Designing a minibinder against a bacterial DUF2344 domain

The target is a bacterial DUF2344 domain-containing protein: MIDVRTVFEKKGRAKYISHLDLNRFMMRAFRRSGLPIWYTEGFNPHPYVTFALALSLGFESEYEIMDFSLTEGVSFGKVKKILNEILPEGLKIVYVMTPEHSIKDIEKSEFSVEYFTEFPDRLSDEMKKFLERDEITVEKKTKKGMKSIDIKPDIEVYDIQKTDDGKLVFNIKLPAGTQTNLNPALFIQAFSEFSDVKFETGRICRTKILCADGELFK

We start from this 93-residue minibinder: QKEFENPGEYILYIWEKDKDIKKVLQEIAQYFGLSLSIEEQLKEYLDDPEEVEKLLRIFARYDMEKFEDLFEQLENGELTIEEVIEKIKEIAQ

The site centers on a target loop running from T50 to L57. Around it lie a helix carrying H19, L20 and R24, a loop with F43 and H46, and the lysines K141 and K143. Every structure and binding change here is computed, and none is measured in the lab. Each trial mutates the template, meaning the best binder so far.

The first trial is E40L/E72R. Binder E40 rests against target T178, while E72 hydrogen-bonds to target S18. The predicted consequence for complex formation is a loss. The leucine touches target T178 and K104, but the arginine finds no lasting partner. Losing the S18 bond may outweigh the added packing.

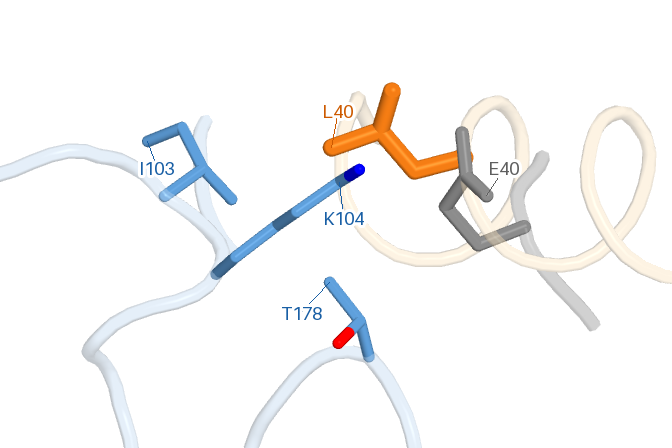
E40L beside target I103, K104 and T178, with the old side chain gray, the new one orange and the target blue. Dashes in these pictures mark polar contacts in a single prediction; the discussion ignores those that don't recur across predictions.

Next comes L36Q/E72R. Binder L36 packs against target T50 and I103 and pairs its backbone with F51, and E72 again gives way to arginine. This presumably makes the binder inferior to the template. Glutamine keeps the leucine's contacts, though a polar amide probably suits I103 less well. R72 is again unpartnered and could explain both losses.

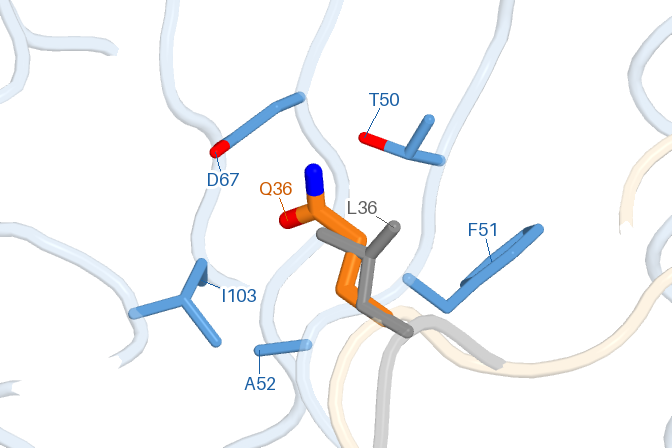
L36Q with target T50, F51, A52, D67 and I103.

In Y45E/E75D, we replace a tyrosine lying against target K143 and a glutamate lying against target H19. The variant should bind about as well as the template, which stays unchanged. E45 makes no stable contact, and the shorter D75 shifts to target A54. Either the old contacts matter little or the effects cancel.

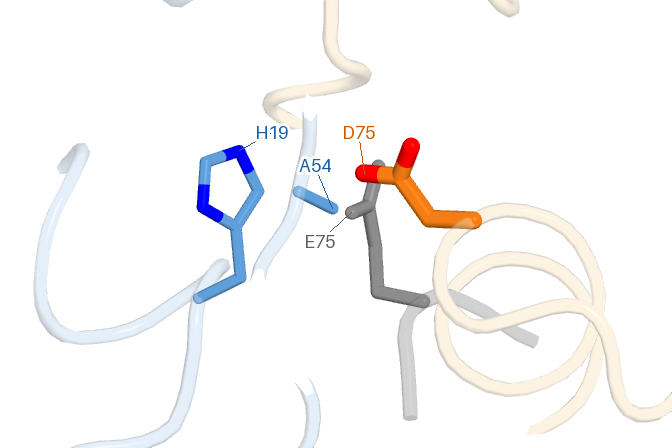
E75D with target H19 and A54.

Now take Y10F/S35Q. Binder Y10 covers target G42 and F43, while S35 sits against target L53 and hydrogen-bonds to the A54 backbone. The computed result is a large loss. No reliable bound arrangement emerges, so we have no contacts to read. Glutamine may be too long for a spot so near the target's backbone, although the missing tyrosine hydroxyl could also matter.

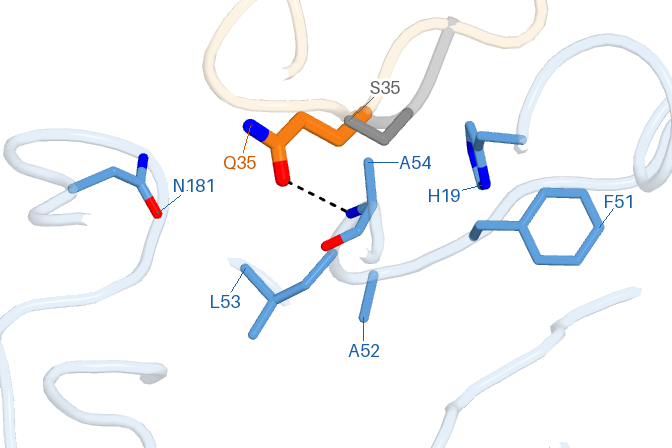
S35Q with target H19, F51 to A54 and N181.

F4A/E75I changes the binder's contacts with target F43 and H19, respectively. The pair presumably leaves us with a poorer binder than the template. Both new residues keep those partners, and binder E82 gains target K143. The contacts offer no clear explanation.

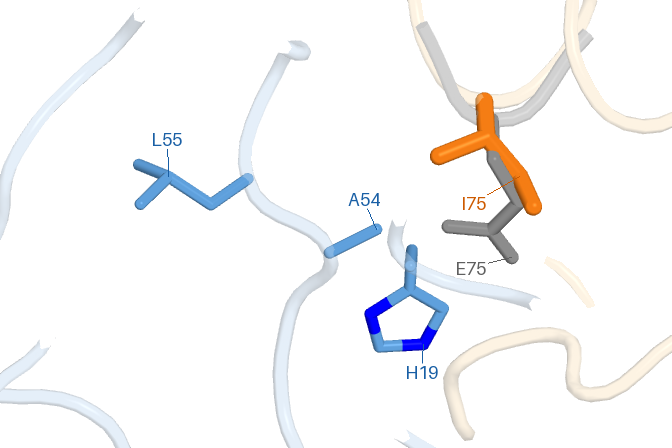
E75I with target H19, A54 and L55.

Y10R/E72A/T80M replaces the tyrosine on target G42 and F43, the glutamate bonded to target S18, and a loop threonine with no regular partner. This variant should bind less tightly than the template. M80 reaches target K141, but R10 only grazes F43 and N44, and A72 loses contact. Binder Q1 and Y13 replace F4 and P7 on target F43, suggesting that the first helix shifts without its tyrosine. Removing E72 again accompanies a loss.

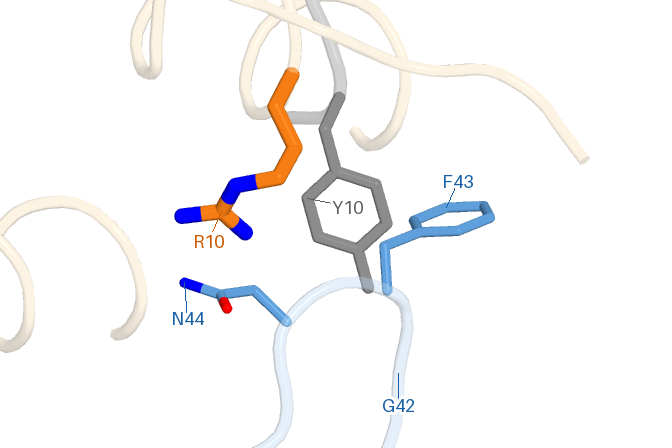
Y10R with target G42, F43 and N44.

We turn to Q30H/S35A. Binder Q30 leans on target Y48, and S35 holds its place by target L53 and A54. For complex formation, the prediction is a gain, and this becomes the template. H30 packs against target M27 and H46, hydrogen-bonds to H46, and bonds to N23 through its backbone. A35 gives up the serine's hydrogen bond but nestles against L53 and A54. A ring offering both packing and polar contacts, and a methyl facing nonpolar neighbors, are each plausible contributors.

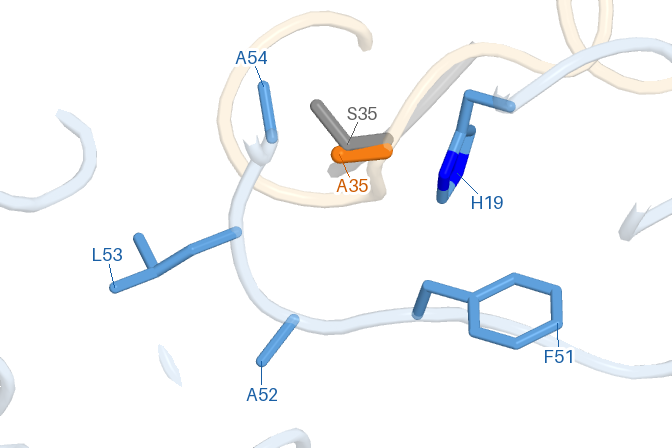
S35A with target H19 and F51 to A54.

H30S/G33L/N76Y alters that histidine, a glycine whose backbone bonds to target H19, and an asparagine bonded to target S56, N183 and the L57 backbone. The modelled binder is far inferior to the template. S30 hardly reaches target H46. L33 adds packing on target L20, N23 and M27, while Y76 trades the asparagine's bonds for contacts with H19 and S56. Binder E68 also loses its packing on L20. Added bulk apparently cannot replace the lost polar network.

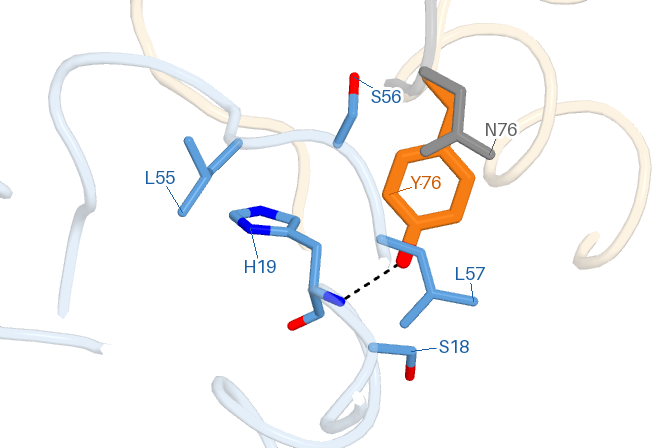
N76Y with target S18, H19 and L55 to L57.

Consider E27V/A35L/E82W. Binder E27 just brushes target H46, A35 fits against target L53 and A54, and E82 forms a salt bridge with target K143. The variant should bind much less tightly than the template. The complex cannot be modelled with confidence. As with glutamine, a larger residue at 35 may be crowding the target loop, though neither is tested alone.

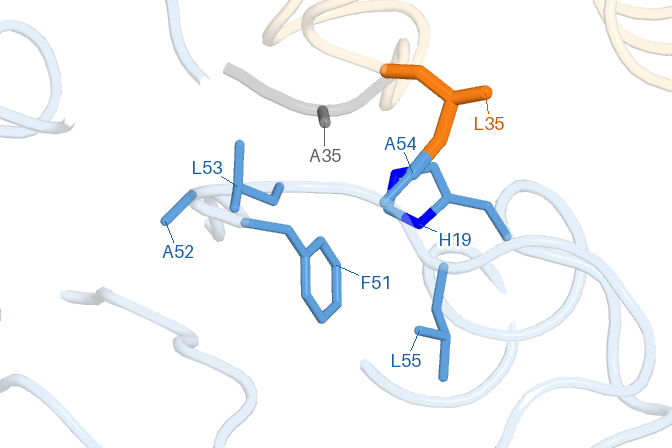
A35L with target H19 and F51 to L55.

L34K/E68S changes a leucine that skims target H19 and a glutamate that packs on target L20 and pairs with R24. The expected effect on the complex is a large loss. Again, no dependable structure emerges. Serine cannot make the salt bridge, and lysine may disturb the binder loop leading into A35 and L36.

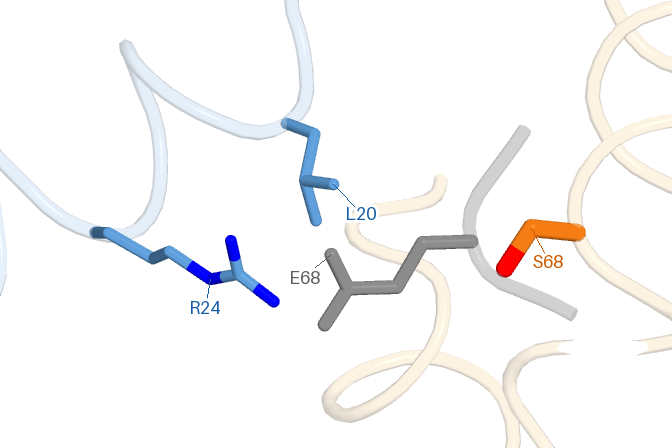
E68S with target L20 and R24.

With F4N/E82P, we remove a ring on target F43 and the salt bridge to target K143. This presumably makes the binder superior to the template, so both mutations carry forward. N4 only brushes target N44, and P82 has no consistent contact, while binder E27 gains a hydrogen bond to target H46. The mutated residues' contacts do not explain the gain. Proline might steady the start of the binder's sixth helix.

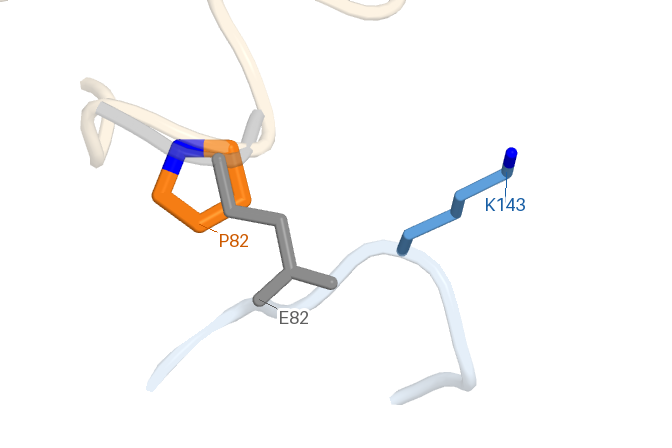
E82P with target K143.

E68G/E86D replaces the glutamate on target L20 and R24, along with one that has no steady partner in this template. The variant should bind far more weakly. D86 forms a salt bridge with target K141, but G68 touches nothing consistently, and binder K23, Q26 and E27 lose their contacts with target E41, Y48 and H46. With the serine result, this suggests that E68 is an anchor, although glycine may also loosen its helix.

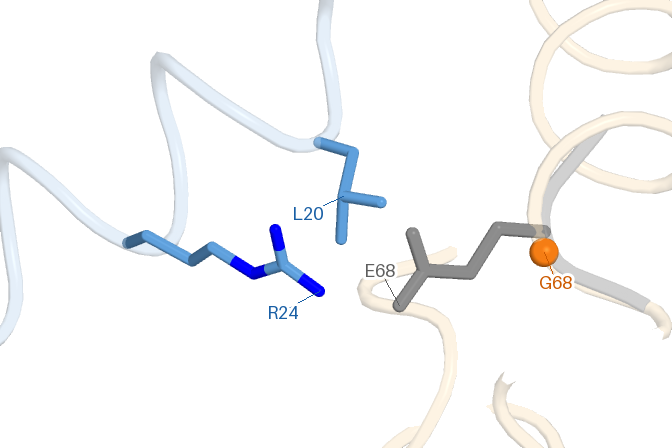
E68G with target L20 and R24.

In Y10K/E44I, the tyrosine starts on target F43, and the glutamate lightly touches target Q179. The computed consequence is a loss. K10 merely grazes target N44, I44 remains peripheral, and binder K23 and E27 lose their hydrogen bonds. Like arginine, lysine seems a poor substitute for a ring against F43.

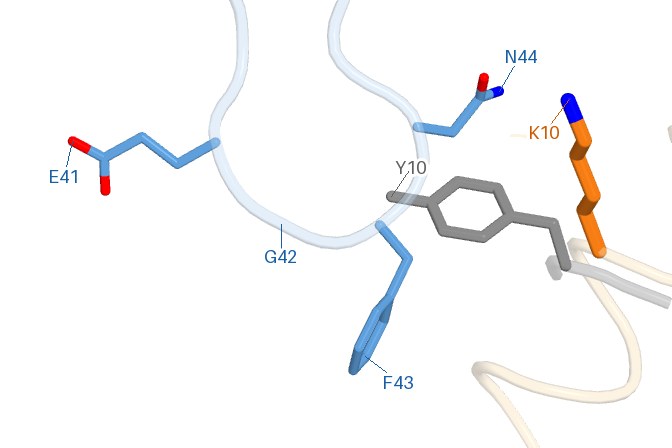
Y10K with target E41 to N44.

L36I/E75A changes the leucine on target T50, F51 and I103, and a glutamate now hydrogen-bonded to target H19. The result is presumably a weaker binder than the template. I36 preserves the leucine's contacts, but A75 leaves H19 and scarcely meets A54, and binder K23, Q26 and E27 disengage. Alanine may be too short, or isoleucine's branching may fit less comfortably.

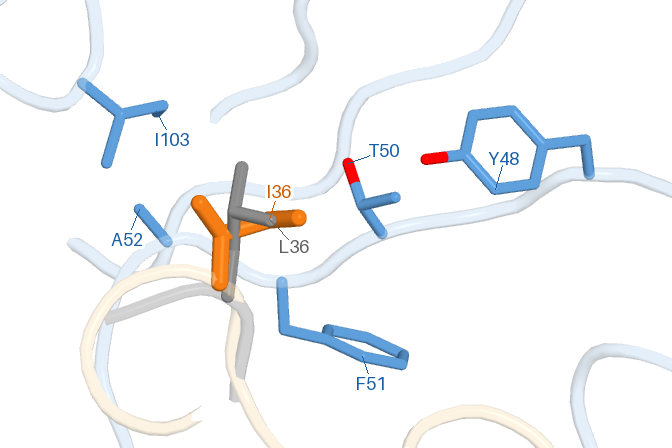
L36I with target Y48, T50 to A52 and I103.

Then comes N4F/D63G/E75M. Binder N4 brushes target N44, D63 has no stable partner, and E75 bonds to target H19. This variant should bind more tightly than the template, and it takes over. The restored F4 packs on target F43, G63 stays uninvolved, and M75 spans target H19 and A54. Methionine's flexible length may let it cover both, where aspartate and isoleucine each pack on just one. The credit, however, cannot be divided among the mutations.

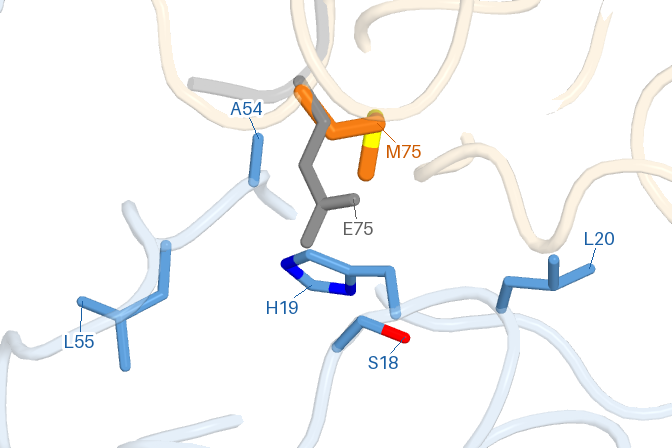
E75M with target S18 to L20, A54 and L55.

That is the best design overall. It carries Q30H/S35A/D63G/E75M/E82P and is predicted to bind far better than the start, with a confidently modelled interface: QKEFENPGEYILYIWEKDKDIKKVLQEIAHYFGLALSIEEQLKEYLDDPEEVEKLLRIFARYGMEKFEDLFEQLMNGELTIPEVIEKIKEIAQ

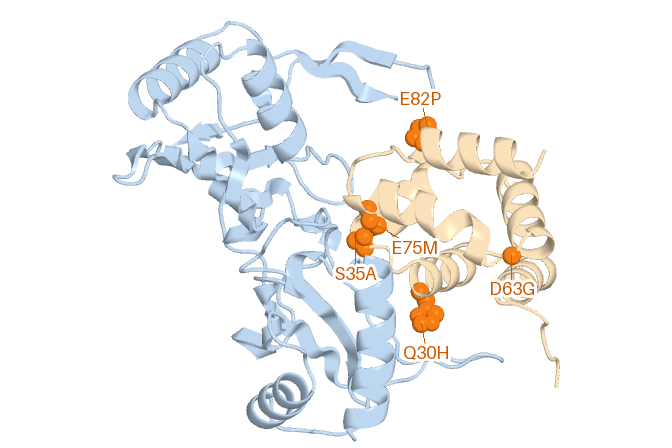
The final complex, with the target pale blue, the binder pale orange and side chains that differ from the start as orange spheres.

So what does this target want? At the center, the predictions favor a small residue at binder position 35, leucine at 36, and backbone pairing of 36 and 37 with target F51 and A52. Along the target's helix, they favor glutamate at 68 for L20 and R24, glutamate at 72 nearby, and methionine at 75 across H19 and A54. Asparagine at 76 bonds to the target loop at S56 and L57, histidine at 30 engages target M27 and H46, and aromatic rings at 10 and probably 4 cover target F43. Acidic D47 and E83 meet the target's K143 and K141, while position 82 can take proline.

The predictions argue against bulk at 35, shortening E68, removing E72, and basic residues at 10. Because the mutations always come in groups, each of these preferences remains an inference.